# Designing a minibinder against an IS110-like transposase domain

The target was the Transposase IS110-like N-terminal domain-containing protein from Gammaproteobacteria.

Target sequence: MTIQTYFGLDNDENSWLLVQRSEGTTVFLRRFKNTVDGLDELSKFIKSRCEKPRIYIKSTGCAALGLLKYLCGIPGIEVVFISQAGFKQYQTCLPKSIIRNSKATSFEAEILADCAERMI

Starting binder: QIDNPDYSFSVKGNKIRVITAEPDPSIPEKVRARNRDIVAYGLAGIAAADDDPEKKQKYIDFLEKHLPNLQ

The two are predicted to dock like this:
């Protein structure tokens, strides 16, 4: 039985924050530099962690090109881009208790991982 | 939807989905790397276009042109 694993990836200018969620809990959180070495580490980490990774990423500027070159090399990976408008719509459906944590730097990555787990 | 043995690509509403298959080991690594770069370029363009439908369609057209010819 192949286990699906759910990730969110959120970009700041020089790094990617990878979050894994399972059954409503953040089980992993790590930042990777947006460099050749950092993206290689991120790719190897995802590859080693599961056979069927599902990754939600919010639509961003050109920062994703380097990342995608590495992710598209992972067999069985599912990458989903959600638009800024779609991401905002999902946020409006969240319970107010979740919105209370909206100031954390990991908040958007955690929401993206939640999208991966809850949405097809 | 684009037919390619190594990639499943679809656009639906606010989401763009790509699923990769297990690589065919008979295909040279240089060819697989080039195909990954083409797919990555198209996807990054779609992601950067966000909710601009004209720019998004440009990169969708790019992938539709090149993906059937990936080896």
């Amino acid at each position: 039985m192949t286990i699906q694993t759910y990730f969110g990836l959120d970009n700041d200018e020089n790094s990617w924050l990878l979050v894994q969620r399972s059954e409503g809990t953040t089980v992993f959180l790590r930042r990777f530099k947006n460099t050749v070495d950092g993206l290689d580490e991120l790719s190897k980490f995802i590859k080693s962690r599961c056979e069927k990774p599902r990754i939600y990423i919010k639509s961003t500027g050109c920062a994703a090109l380097g990342l995608l070159k590495y992710l598209c090399g992972i067999p069985g990976i599912e990458v989903v881009f959600i638009s800024q408008a779609g991401f905002k719509q999902y946020q409006t459906c969240l319970p107010k208790s979740i919105i209370r944590n909206s100031k954390a730097t990991s908040f958007e990555a955690e929401i993206l991982a939640d999208c991966a787990e809850r949405m097809i | 939807q684009i037919d390619n043995p190594d990639y499943s690509f679809s656009v639906k509403g606010n989401k763009i989905r790509v699923i990769t298959a297990e690589p065919d080991p008979s295909i040279p690594e240089k060819v697989r790397a080039r195909n990954r770069d083409i797919v990555a370029y198209g996807l990054a363009g779609i992601a950067a276009a966000d909710d601009d439908p004209e720019k998004k369609q440009k990169y969708i057209d790019f992938l539709e042109k090149h993906l059937p010819n990936l080896q």

All structures here were computed, and every statement about binding is a prediction drawn from a modeled interface rather than a measurement.

## Candidate 1: R17K

Binder R17, on the second strand, lay against target E78 and V80 and formed a salt bridge with E78. Replacing it with lysine left predicted binding about the same, so the starting design remained the parent. Lysine, also long and positively charged, kept all these contacts.

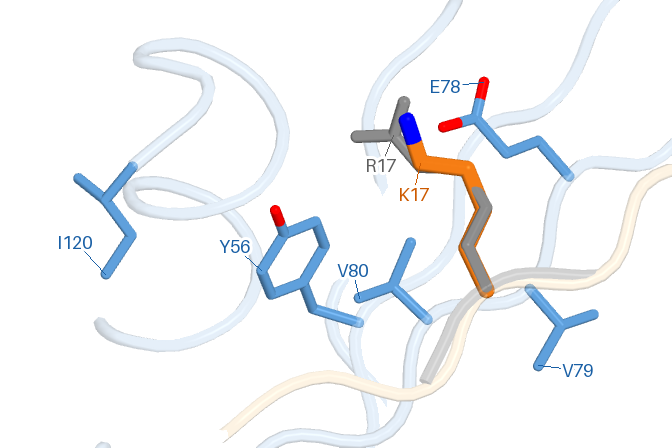
R17K near target E78 and V80, with the old side chain gray, the new one orange and target residues blue. The close-ups each come from a single predicted structure, whose polar contacts are dashed; the text counts only contacts that most of the models share.

## Candidate 2: S10Y+L70E

Neither S10, on the binder's first strand, nor its loop residue L70 touched the target consistently. The pair of changes brought no predicted gain or loss. The replacements also made no lasting contact, which probably explains why.

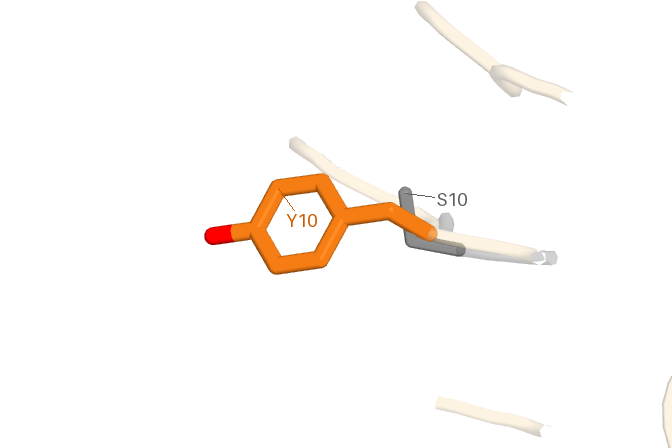
S10Y, with no target residue close enough to be drawn.

## Candidate 3: R17M

Methionine removed the charge that binder R17 paired with target E78. Predicted binding held steady. M17 still rested against target E78 and V80, suggesting that a long, flexible side chain could serve without the salt bridge.

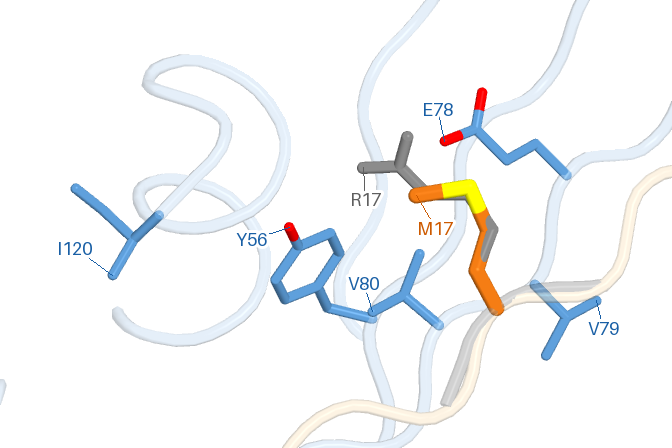
R17M beside target E78 and V80.

## Candidate 4: A47Q

A47, in the binder's first helix, touched target F81 and shared a backbone hydrogen bond with T60. Glutamine was predicted to boost binding, and this candidate became the parent. Q47 contacted target S59, G61 and F81 and hydrogen-bonded to the backbone of T60 and G61. Its reach into this loop apparently outweighed binder D50's lost contact with target S59 and hydrogen bond to Q84.

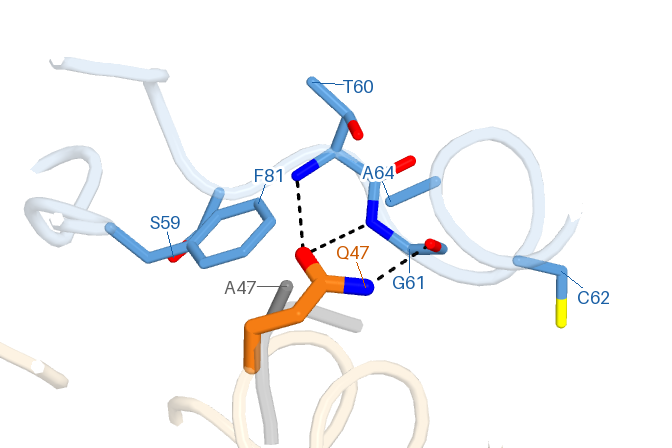
A47Q with target S59, T60, G61 and F81.

## Candidate 5: Q47S

Serine shortened the binder side chain linking target F81 to the S59–G61 loop. The result was a predicted loss, and Q47 stayed. S47 touched only F81 and was probably too short to bond with the loop. Binder D50 recovered its earlier contacts, but these did not compensate.

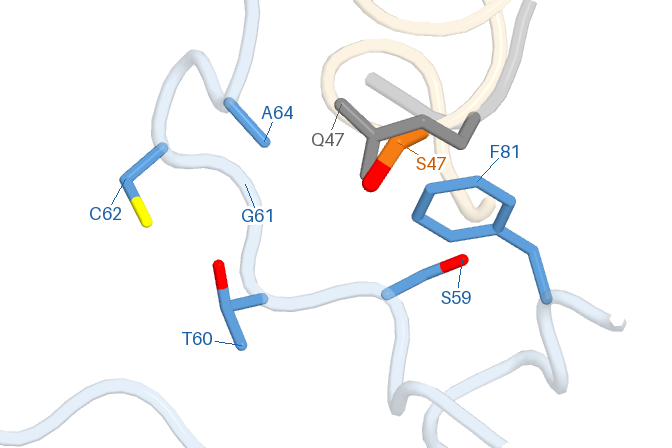
Q47S with target T60, G61 and F81.

## Candidate 6: T20I

Binder T20, on the second strand, touched target C72 and I77. Besides pairing backbones with G76 and I77, it made further hydrogen bonds to the backbone of I74, G76 and I77. Isoleucine was predicted to diminish binding sharply and was dropped. The packing and backbone pairing survived, but the further bonds vanished. A rigid, branched side chain lacking a hydroxyl may have suited this turn poorly.

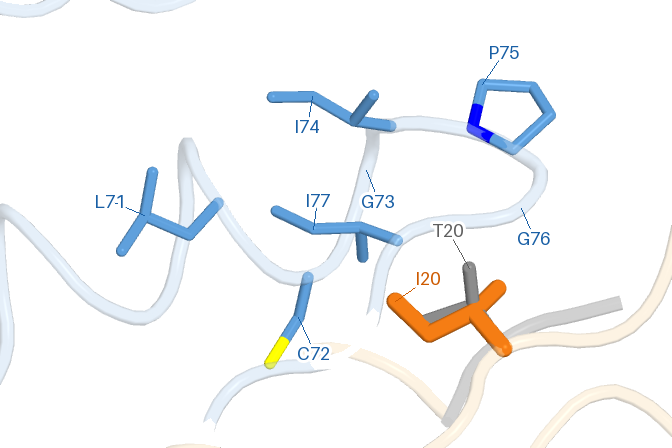
T20I beside target C72, I74, G76 and I77.

## Candidate 7: R17H

Histidine put a ring where binder R17 extended along target E78 and V80. This change was predicted to diminish binding and was not kept. H17 touched only V80, and binder R36 and L43 lost interactions with target K69 and L68, respectively. Since methionine had managed without charge, lost packing against E78 was a likelier cause than the missing salt bridge.

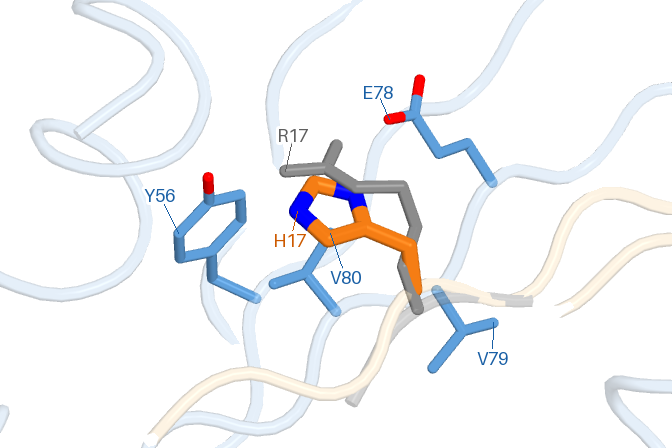
R17H near target E78 and V80.

## Candidate 8: K15M

K15, on the binder's second strand, touched target V80 and I120 and hydrogen-bonded to the I120 backbone. With methionine, predicted binding hardly moved, and the parent stood. M15 kept V80 and exchanged I120 for M119, so nonpolar contact may have offset the lost bond.

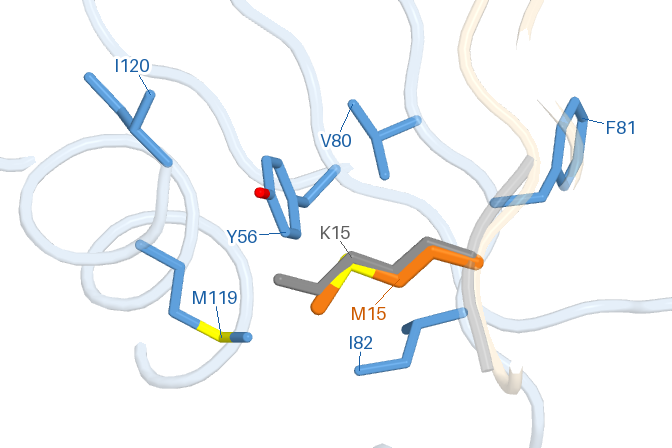
K15M with target V80, M119 and I120.

## Candidate 9: R17Y

Tyrosine replaced the binder arginine that met target E78 and V80. A large predicted loss followed, and R17 stayed. The complex could not be modeled reliably, leaving the new contacts unknown. Together with histidine, this suggested that rings fit here less well than flexible chains.

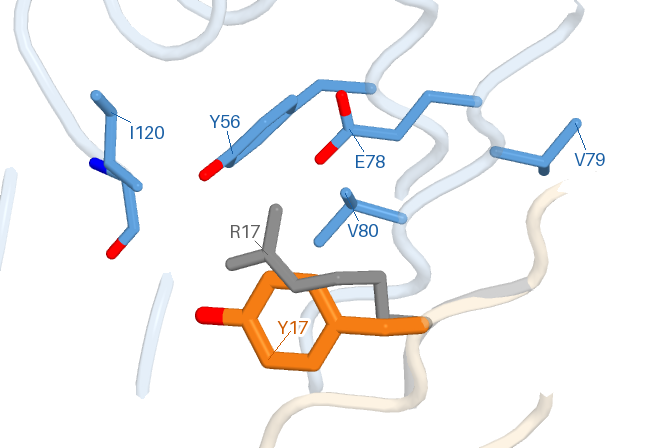
R17Y near target E78 and V80.

## Candidate 10: V18W+T20L

Binder V18, on the second strand, paired backbones with target V79, while T20 bonded to the I74–I77 turn. Together the changes left predicted binding essentially level, and neither was kept. Both positions retained their backbone pairing. L20 touched target G73 instead of C72 and I77 and lacked threonine's extra hydrogen bonds, so losing those bonds was not always costly. Leucine may have fitted better than isoleucine, or tryptophan may have compensated; the contacts did not settle this.

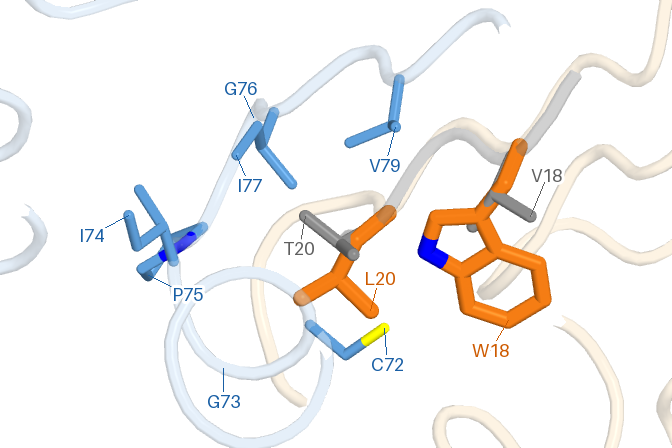
V18W+T20L with target G73, G76, I77 and V79.

## Candidate 11: V18I+D50M

Binder V18 engaged target V79 only through its backbone, and loop residue D50 merely grazed target S83 and Q84. The combination gave a predicted gain and became the parent, retaining Q47. I18 added packing against V79, and M50 settled against target F81, I82 and S83, although binder Q47 packed less against G61. Added nonpolar contact probably helped, but neither change was tested alone.

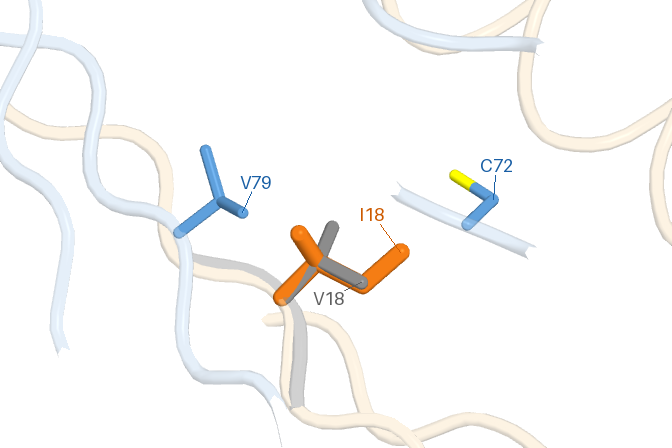
V18I near target C72 and V79.

## Candidate 12: R36L+Q47E

In the binder's first helix, R36 touched target C72, while Q47 met F81 and bonded to the T60 and G61 backbone. Predicted binding was much as before, so the parent stood. L36 touched C72 and G73. E47, similar in length to glutamine, kept the loop bonds and added one to target S59. Binder D37 gained a salt bridge with target K69, but binder Y7 lost its hydrogen bond to C72, so gains and losses may have balanced.

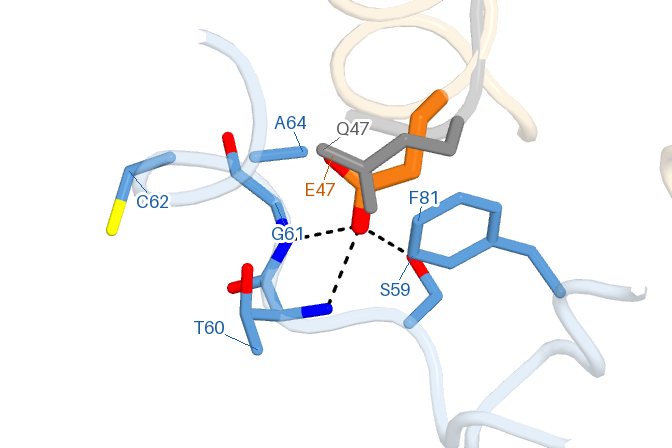
Q47E with target S59, T60, G61, A64 and F81.

## Candidate 13: R36L

Here the binder arginine beside target C72 was changed alone. No predicted gain or loss emerged, and R36 stayed. Leucine again added G73 while binder Y7 lost its bond to C72. This implied that Q47E had also been roughly neutral.

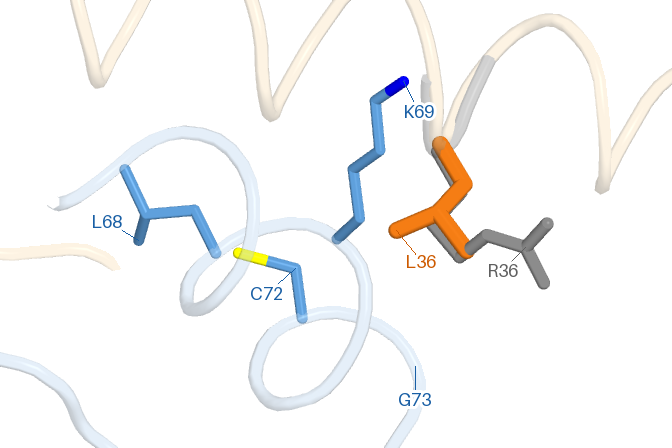
R36L beside target C72 and G73.

## Candidate 14: I18K

Binder I18 met target V79 through both backbone and side chain. Lysine was predicted to diminish binding greatly and was discarded. K18 kept the backbone bond, but its side chain touched target C72 instead. Binder T20 lost contact with C72 and hydrogen bonds to I74 and G76. A charge in this nonpolar spot probably unsettled the neighboring turn.

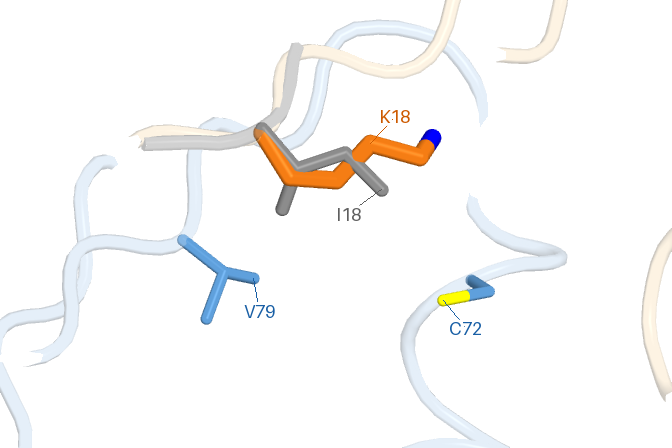
I18K with target C72 and V79.

## Candidate 15: Y7Q

Y7, on the binder's first strand, rested against target C72 and hydrogen-bonded to its backbone. Glutamine brought a large predicted loss, so tyrosine stayed. Q7 kept the bond but not the packing, and binder T20 again lost its hold on C72, I74 and G76. The ring may therefore have braced this end of the interface.

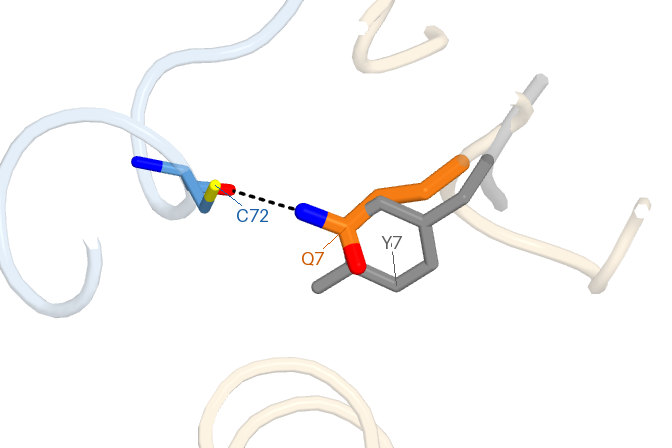
Y7Q beside target C72.

## Candidate 16: I16L

Binder I16, on the second strand, met target F81 only through backbone hydrogen bonding. Leucine was predicted to boost binding and was carried forward. L16 kept that bonding and added packing against F81, probably because branching farther from the backbone gave it better reach. Contact with target I82 shifted from binder M50 to K15.

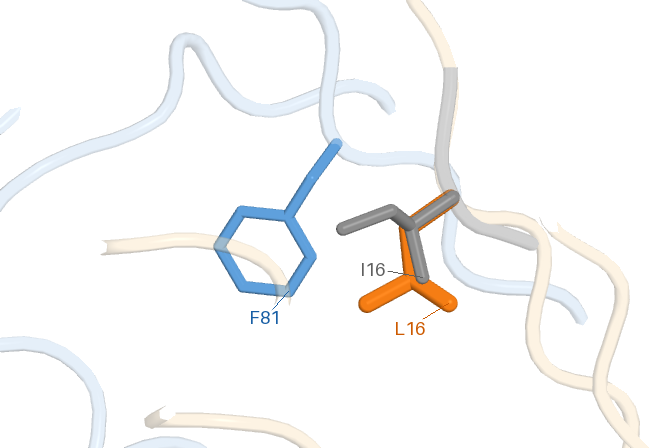
I16L beside target F81.

## The final design

The best design combined I16L+V18I+A47Q+D50M. It showed a large predicted gain over the start, with a confidently modeled interface.

Final binder: QIDNPDYSFSVKGNKLRIITAEPDPSIPEKVRARNRDIVAYGLAGIQAAMDDPEKKQKYIDFLEKHLPNLQ

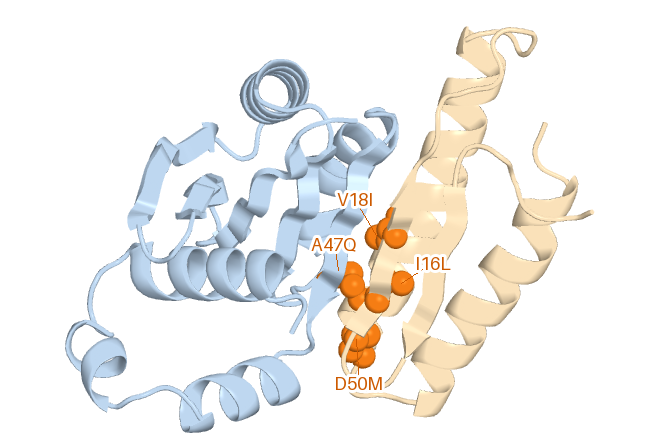
The final complex, with the target pale blue, the binder pale orange and the changed side chains as orange spheres.

## What the predictions favored

The interface centered on binder residues 14–20 pairing backbones with target G76–S83. The predictions favored nonpolar side chains along this strand: leucine at binder position 16 against target F81, and isoleucine at 18 against V79, the latter adopted alongside methionine at 50 near target S83. Binder position 17 suited a long, flexible chain over target E78 and V80, with charge optional.

Near target C72 and the following turn, the models favored keeping binder Y7 and T20. In the binder helix, position 47 did best with a polar chain long enough to bond to the target T60 and G61 backbone, either glutamine or, apparently, glutamate. Binder positions 10, 15, 36 and 70 tolerated the changes tried.

In the binder, the predictions argued against rings at 17, lysine at 18, isoleucine at 20, short side chains at 47 and replacing the ring at 7 with glutamine.